The target was a lipocalin-like domain-containing protein from Pseudomonadota.

Target sequence: MVSSPWVGRWQGPEGTYLEITGGPGTYSVTVQNLDGPRSFNAKAGTDTLVFERDGVLETIHAGSGPETGMKWLADKRDCLIVKTGEGYCRD

Starting minibinder sequence: QSDYYTKEEKKLARKLFRQAIKLAKSRKERYAFWYILNSLPPKEALRKMKEGLKILKKENGVSDDELNQ

Predicted complex (target, then binder):
């Protein structure tokens, strides 16, 4: 649904990032975290992107920096959130 | 706001975090510092990061005596 505006790179702390390519409907998500970069196939849901990581379905949704639960990102306004403690922001 | 990192606190926290990641020898240690950086209030995060880094330096034999052992 909102997947086209999400295409591109979203920045996390210390060089981590979330990069979204593709669409519509089916996307590629690259997550660069402390484990290094990994790519996943993602499907659009209602205002979400869903991908499977390590046997767990992860659901990405939009939110503010405070909603990430990450004090490092608390001043950001435009973020994608995989879960509390894992967020990536543009501004 | 007041519970978030200031610019000066971010500068110090980034420095301490990068030192910790260089010395960390396991994924568990790296993610512990990640949690400290992102999930704790800034003043607590800075204190715990300094404490954890001191332990890592001692374990790695790195000379570091600003605070006498």

All structures and effects on binding described here were computed rather than measured.

## Candidate 1

The substitution W34L replaced a tryptophan in the binder's second helix that rested against target Pro13, Thr16 and Leu34. Applied to the starting design, which served as the template, it yielded a far looser predicted binder. The leucine still reached target Pro13 and Leu34 but not Thr16, and binder Tyr31 gained a hydrogen bond to the backbone of target Leu34. Leucine was probably too small to cover the surface spanned by the indole ring.

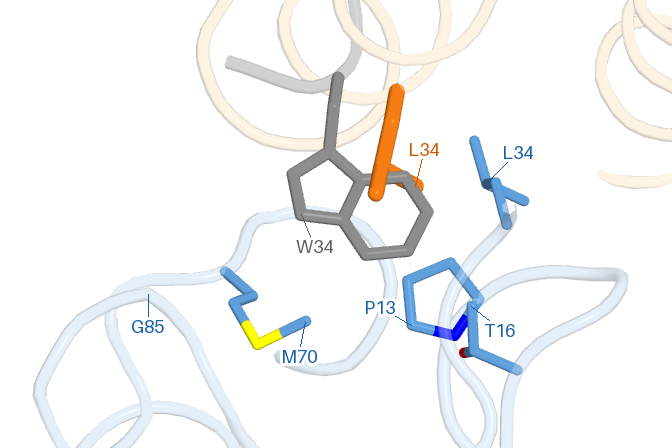
W34L is shown with the old side chain in gray, the new one in orange, and target Pro13, Thr16, Leu34, Met70 and Gly85 in blue. In every panel, a dashed line is a polar contact in that particular model; the text goes by what most predictions agree on, which may be fewer bonds.

## Candidate 2

Y4K, R30V and W34F altered a loop tyrosine lying against target Ala74, a second-helix arginine grazing target Leu34, and the same tryptophan. Modelled together, they appeared to impair binding severely. No reliable bound arrangement emerged, so the smaller ring at position 34 could only be suspected as a cause.

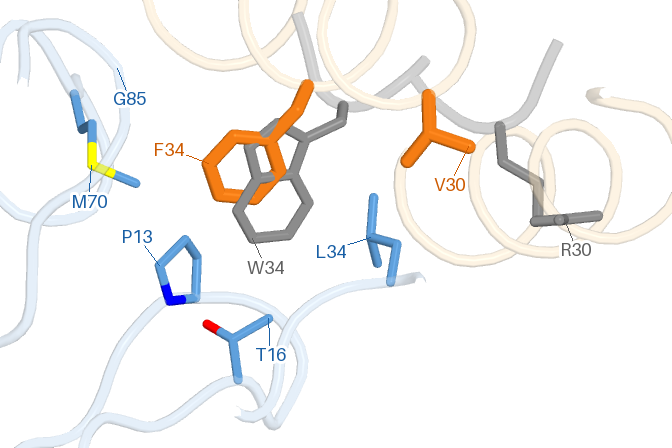
W34F and R30V are shown with target Pro13, Thr16 and Leu34.

## Candidate 3

A13Q changed a first-helix alanine packed against target Trp72, while R30W and P41Q changed residues in marginal contact with target Leu34 and Lys71, respectively. With these substitutions, binding was predicted to be much poorer. The binder could not be placed with confidence, leaving the loss unexplained.

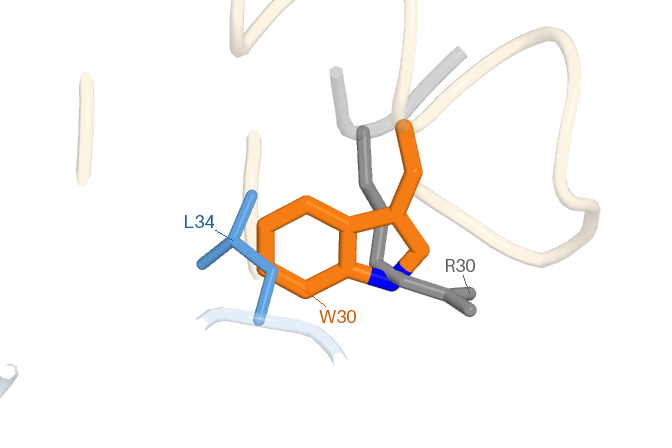
R30W is overlaid on the template's pose beside target Leu34.

## Candidate 4

This candidate carried R30L, L37M and L40E. Binder Leu37, in the second helix, had leaned on target Trp72, whereas Arg30 and the loop residue Leu40 only brushed target Leu34 and Lys71. The variant fell far short of the template in predicted binding. Met37 kept its partner, Glu40 remained peripheral, and binder Leu30 and Phe17 both settled against target Leu34. These contacts did not account for the decline.

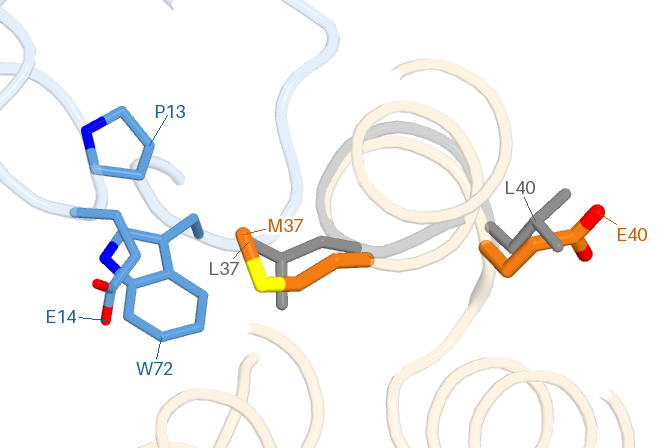
L37M and L40E are shown with target Pro13, Glu14 and Trp72.

## Candidate 5

R18H replaced a first-helix arginine that lay against target Glu14 and formed a salt bridge with it. The variant's computed binding was weaker than the template's. Histidine retained the packing but offered a hydrogen bond in place of the salt bridge, and binder Arg14 lost contact with target Trp72. A mostly neutral imidazole was probably a poorer partner for the carboxylate.

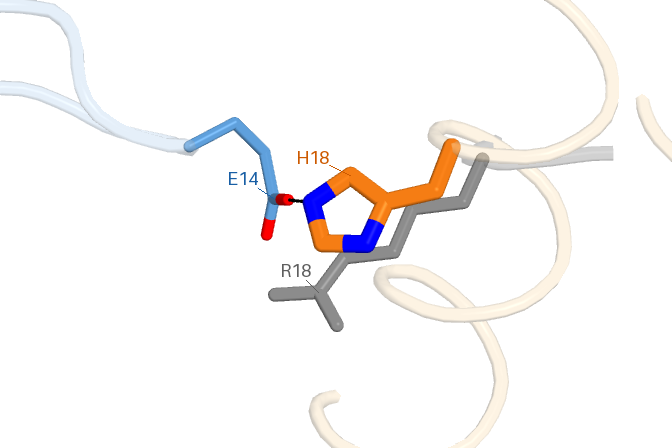
R18H is shown beside target Glu14.

## Candidate 6

R14K, Y31R and L37K were made together. Binder Arg14 had paired with target Glu14 and touched Trp72; binder Tyr31 had covered target Leu34 and hydrogen-bonded to Asp35; binder Leu37 had adjoined target Trp72. For this combination, predicted binding was far lower. No dependable complex was obtained. Placing charges at two packing positions may have been costly, although neither was tested alone.

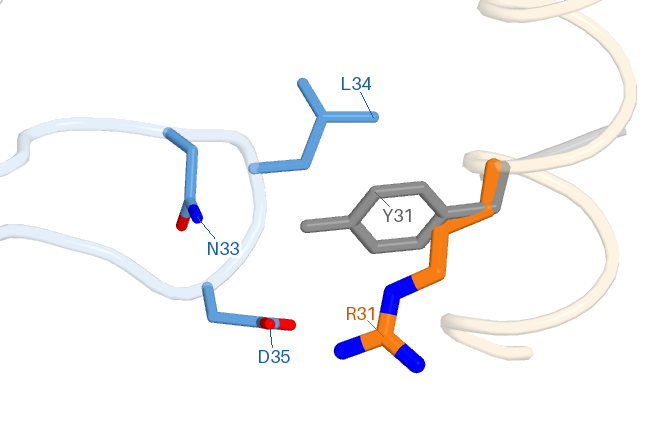
Y31R is overlaid on the template's pose with target Asn33, Leu34 and Asp35.

## Candidate 7

F17Q removed a first-helix aromatic ring that lay against target Glu14. It yielded a much looser binder in the prediction, with no well-defined position on the target. Although glutamine can hydrogen-bond to glutamate, the result suggested that nonpolar bulk mattered more here, either for the interface or for the binder's own fold.

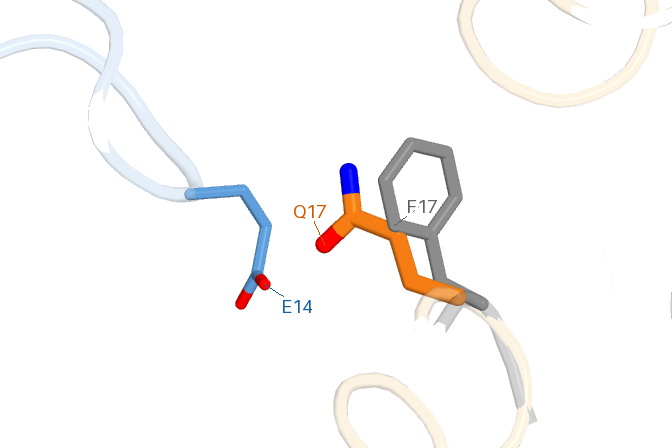
F17Q is overlaid on the template's pose beside target Glu14.

## Candidate 8

D3Y and Y5M changed the binder's N-terminal loop, where Asp3 skimmed target Lys71 and Tyr5 packed against target Lys71 and Trp72. W34H replaced the indole over target Pro13, Thr16 and Leu34. In the model, the combination appeared to weaken binding greatly. Its geometry was too uncertain to interpret, but the outcome agreed with the earlier losses on shrinking binder Trp34.

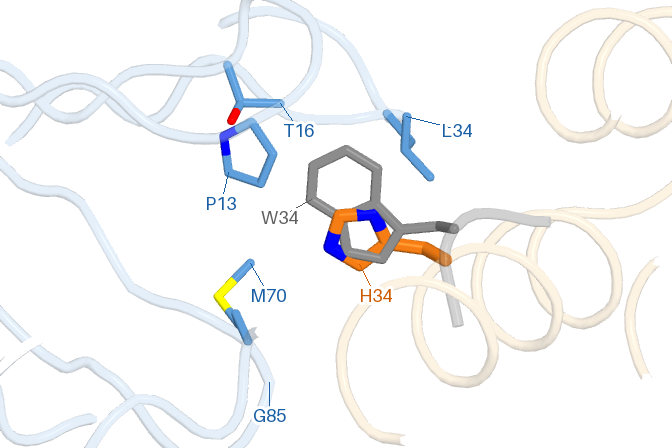
W34H is shown with target Pro13, Thr16 and Leu34.

## Candidate 9

N38D altered a second-helix asparagine that touched target Met70 and shared a backbone-to-backbone hydrogen bond with target Lys71. With this substitution, binding was expected to be far poorer. No convincing bound structure was found. Since aspartate is nearly the same shape, the likely cost was holding a negative charge against a largely nonpolar surface.

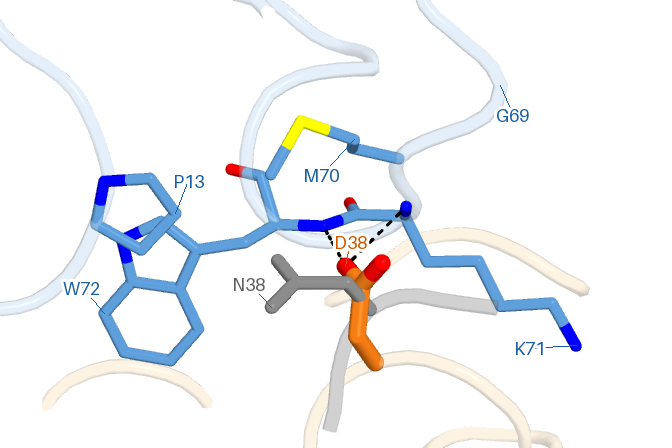
N38D is shown with target Gly69, Met70, Lys71 and Trp72.

## Candidate 10

Here the binder carried K10Q, F17L and R30Q. Lys10, in the first helix, had packed against target Trp72, hydrogen-bonded to its backbone and formed a salt bridge with target Asp75; Phe17 had contacted target Glu14, and Arg30 had grazed target Leu34. The candidate greatly underperformed the template in predicted binding. Its placement was unresolved, and no single substitution could be held responsible.

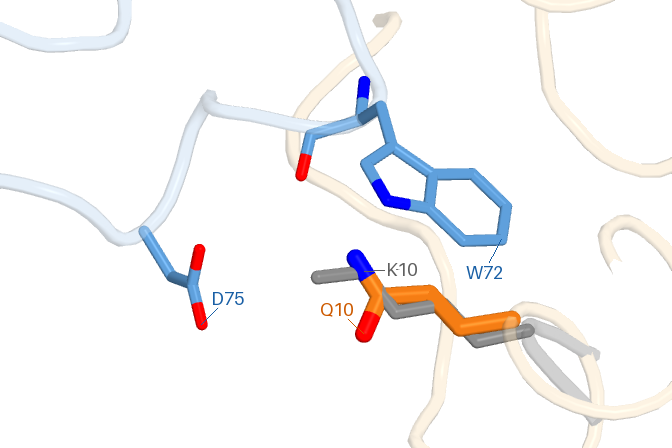
K10Q is overlaid on the template's pose with target Trp72 and Asp75.

## Candidate 11

R18K, Y31F and L40F changed the arginine paired with target Glu14, the tyrosine bonded to target Asp35, and the leucine bordering target Lys71. The variant's modelled binding lagged far behind the template's. Lys18 scarcely reached the glutamate, and Phe31 kept its packing but lacked the hydrogen bond, while binder Trp34 gained contact with target Met70. Either lost polar interaction could have contributed, despite the conservative chemistry.

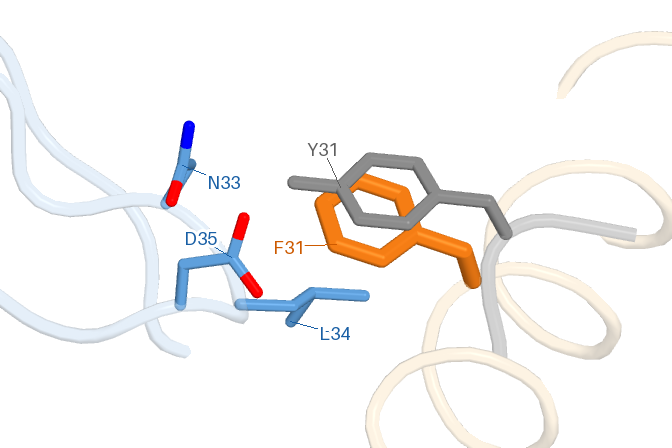
Y31F is shown with target Asn33, Leu34 and Asp35.

## Candidate 12

R30Y placed an aromatic ring where arginine had made only glancing contact with target Leu34. For this substitution, computed binding was lower. Tyr30 packed against that leucine, but binder Arg27 and Tyr31 both lost their packing on target Asp35. The new contact appeared to come at its neighbours' expense.

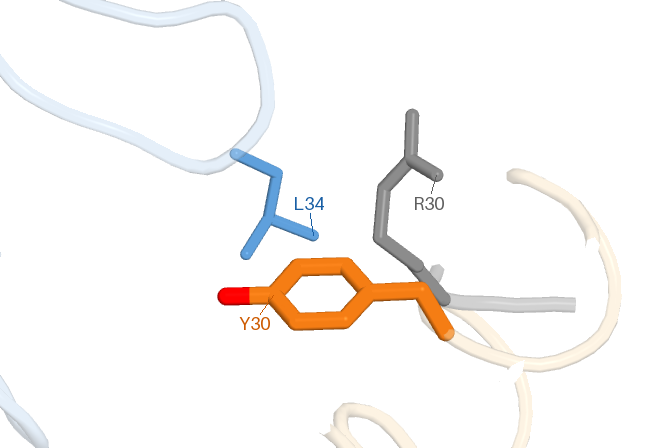
R30Y is shown beside target Leu34.

## Candidate 13

R30E reversed the charge of the same arginine at the edge of target Leu34. It yielded a looser predicted binder. Glu30 remained marginal, while binder Arg27 exchanged packing on target Asp35 for a hydrogen bond to the backbone of target Leu34. As with tyrosine, the effect may have been indirect, through disturbed contacts around the aspartate.

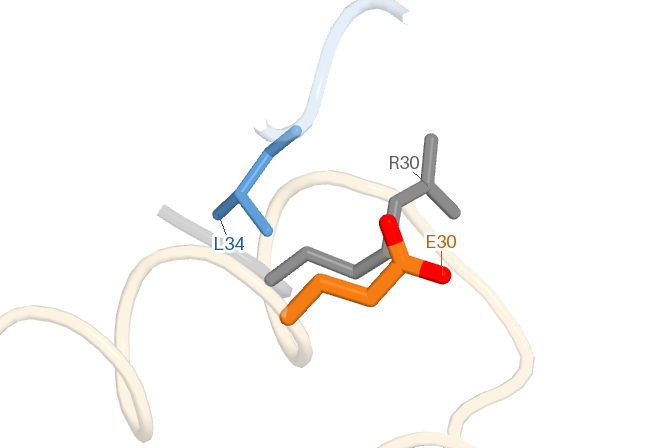
R30E is shown beside target Leu34.

## Candidate 14

K10L removed the amine that bound target Asp75 and the backbone of target Trp72. Modelled alone, it appeared to impair binding substantially. Leu10 still touched the tryptophan, but both polar links disappeared, as did binder Ala13's contact with that residue. Binder Trp34 gained packing on target Met70 and a hydrogen bond to the Gly85 backbone, apparently too little to offset the looser hold around target Trp72.

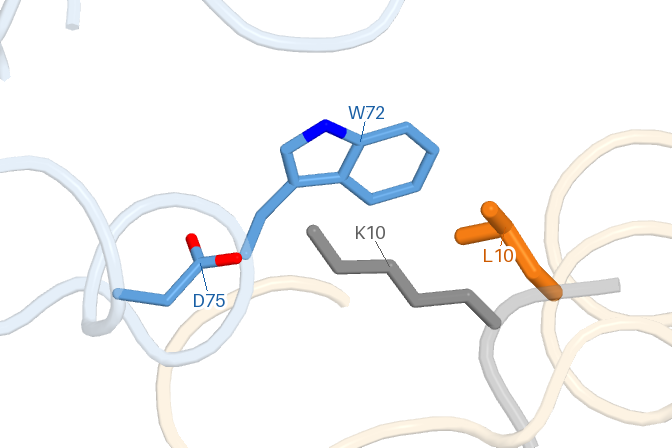
K10L is shown with target Trp72 and Asp75.

## Candidate 15

K10V and A13I changed two residues adjoining target Trp72, and R27N replaced a second-helix arginine salt-bridged to target Asp35. With all three, binding was predicted to be comparable, and the template was retained. Val10 and Ile13 both packed against the tryptophan, and Asn27 hydrogen-bonded to the aspartate. Binder Trp34 added contacts with target Glu14, Met70 and Gly85, while binder Tyr4 left target Ala74. Lysine's polar links were thus dispensable in this setting, perhaps because the larger Ile13 supplied packing absent from K10L.

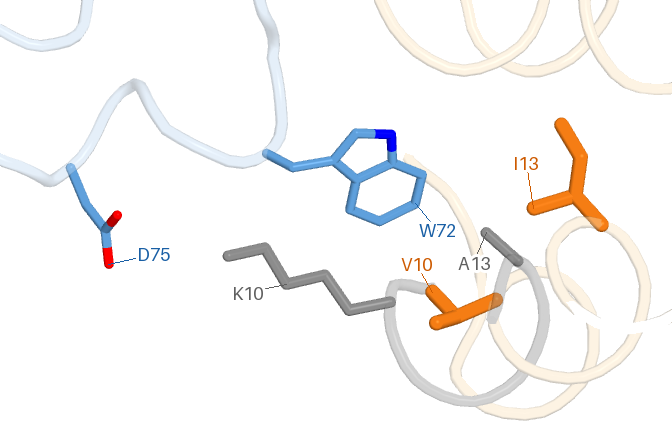
K10V and A13I are shown with target Trp72 and Asp75.

## Candidate 16

This binder carried R27I alone, replacing the arginine paired with target Asp35. It roughly matched the template in computed binding and was not adopted. Ile27 lay against target Leu34 and Asp35, although binder Tyr31 lost its packing on the latter. Added nonpolar contact may have balanced the missing salt bridge.

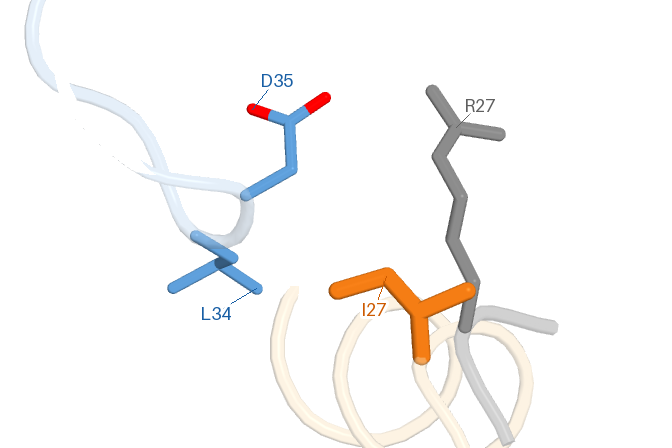
R27I is shown with target Leu34 and Asp35.

## Candidate 17

L37F enlarged the second-helix leucine resting on target Trp72. The variant's predicted binding surpassed the template's, and it became the new template. Phe37 spanned target Glu14 and Trp72 and hydrogen-bonded to the latter through its own backbone. Binder Trp34 gained target Met70 and a bond to the Gly85 backbone, and binder Ser39 bonded to the backbone of target Gly69. Binder Lys10 lost its hydrogen bond to target Trp72, and Arg14 its packing on target Glu14. The ring probably filled the space between those two target residues more completely.

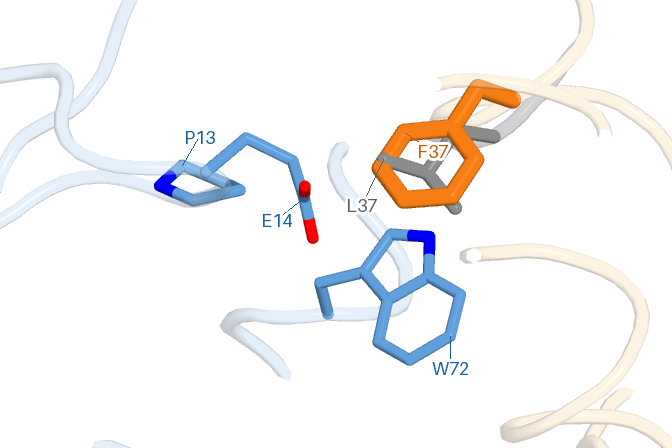
L37F is shown with target Pro13, Glu14 and Trp72.

## Candidate 18

F37H, S39M and K57Q changed the new phenylalanine between target Glu14 and Trp72, the serine bonded to target Gly69, and a third-helix lysine without lasting target contact. For this combination, modelled binding was higher, and all three were carried forward.

His37 preserved the ring's packing and hydrogen-bonded to target Glu14 and Trp72, with its backbone bonding to target Lys71 and Trp72. Met39 extended across target Gly69, Met70, Thr84 and Gly85, while Gln57 stayed out of the interface. Binder Trp34 also reached target Glu14, and the backbone of binder Ile36 bonded to target Lys71. Both the polar ring and the longer nonpolar chain plausibly helped, but their contributions were not separated.

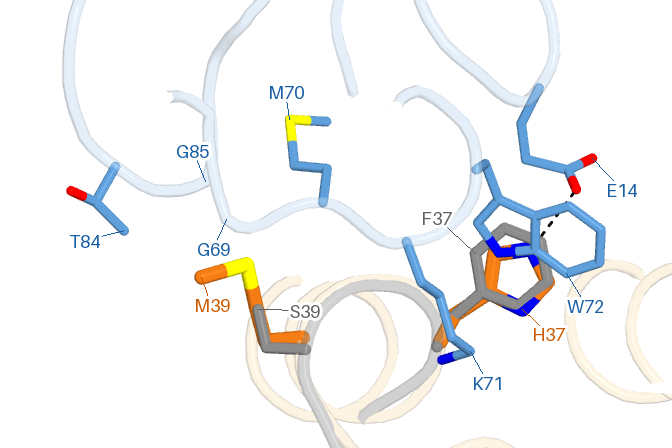
F37H and S39M are shown with target Glu14, Gly69, Met70, Lys71, Trp72, Thr84 and Gly85.

## Candidate 19

K10R, R27K and R30L altered residues that, respectively, packed against target Trp72, paired with Asp35 and brushed Leu34. Applied to the updated template, they yielded a looser predicted binder and were discarded. Arg10 and Leu30 kept similar contacts, and Lys27 retained the salt bridge but approached the positively charged target Arg38. Binder Phe17 gained target Leu34, whereas binder Tyr31 lost its packing on target Leu34 and Asp35. Charge repulsion and the loosened tyrosine were both possible causes.

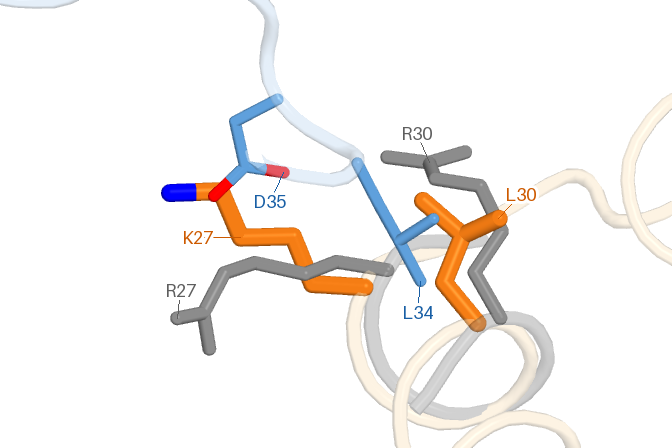
R27K and R30L are shown with target Leu34 and Asp35.

## The resulting design

Candidate 18 was the best overall. It differed from the start by L37H, S39M and K57Q, had a confidently modelled interface, and was predicted to bind far better.

Final sequence: QSDYYTKEEKKLARKLFRQAIKLAKSRKERYAFWYIHNMLPPKEALRKMKEGLKILQKENGVSDDELNQ

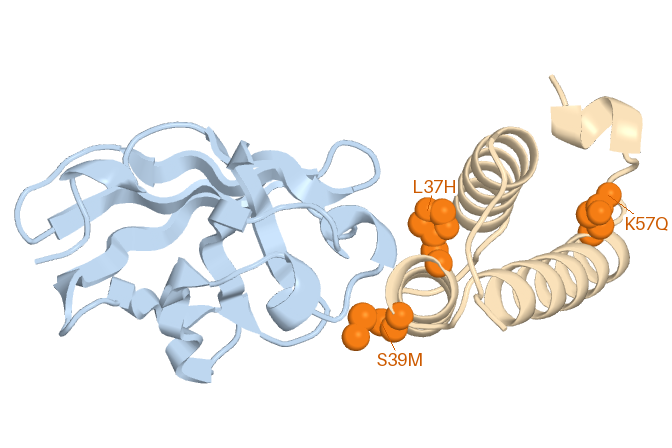
The final complex is shown with the target in pale blue, the binder in pale orange, and side chains differing from the start as orange spheres.

The predictions favored a binder anchored through its second helix. Position 34 suited tryptophan, broad enough to cover target Pro13, Thr16, Leu34 and Met70. Position 37 suited a ring between target Glu14 and Trp72, with the best result coming from histidine accompanied by methionine at 39, which reached target Thr84 and Gly85. Neutral asparagine was preferred at 38, and tyrosine at 31 supplied a hydrogen bond to target Asp35. On the first helix, the favored arrangement surrounded target Glu14 with binder Phe17, Arg14 and Arg18, while positions 10 and 13, together with loop residue Tyr5, packed against target Trp72.

The predictions disfavored smaller residues at 34, aspartate at 38, glutamine at 17, shorter replacements for Arg18, and leucine alone at 10. Every candidate that replaced binder Arg30 also fared worse, despite its slight contact with the target, whereas position 27 accepted isoleucine without a salt bridge. Predicted gains came when the binder extended its coverage around positions 37 and 39 while keeping its aromatic packing and its salt bridges to target Glu14.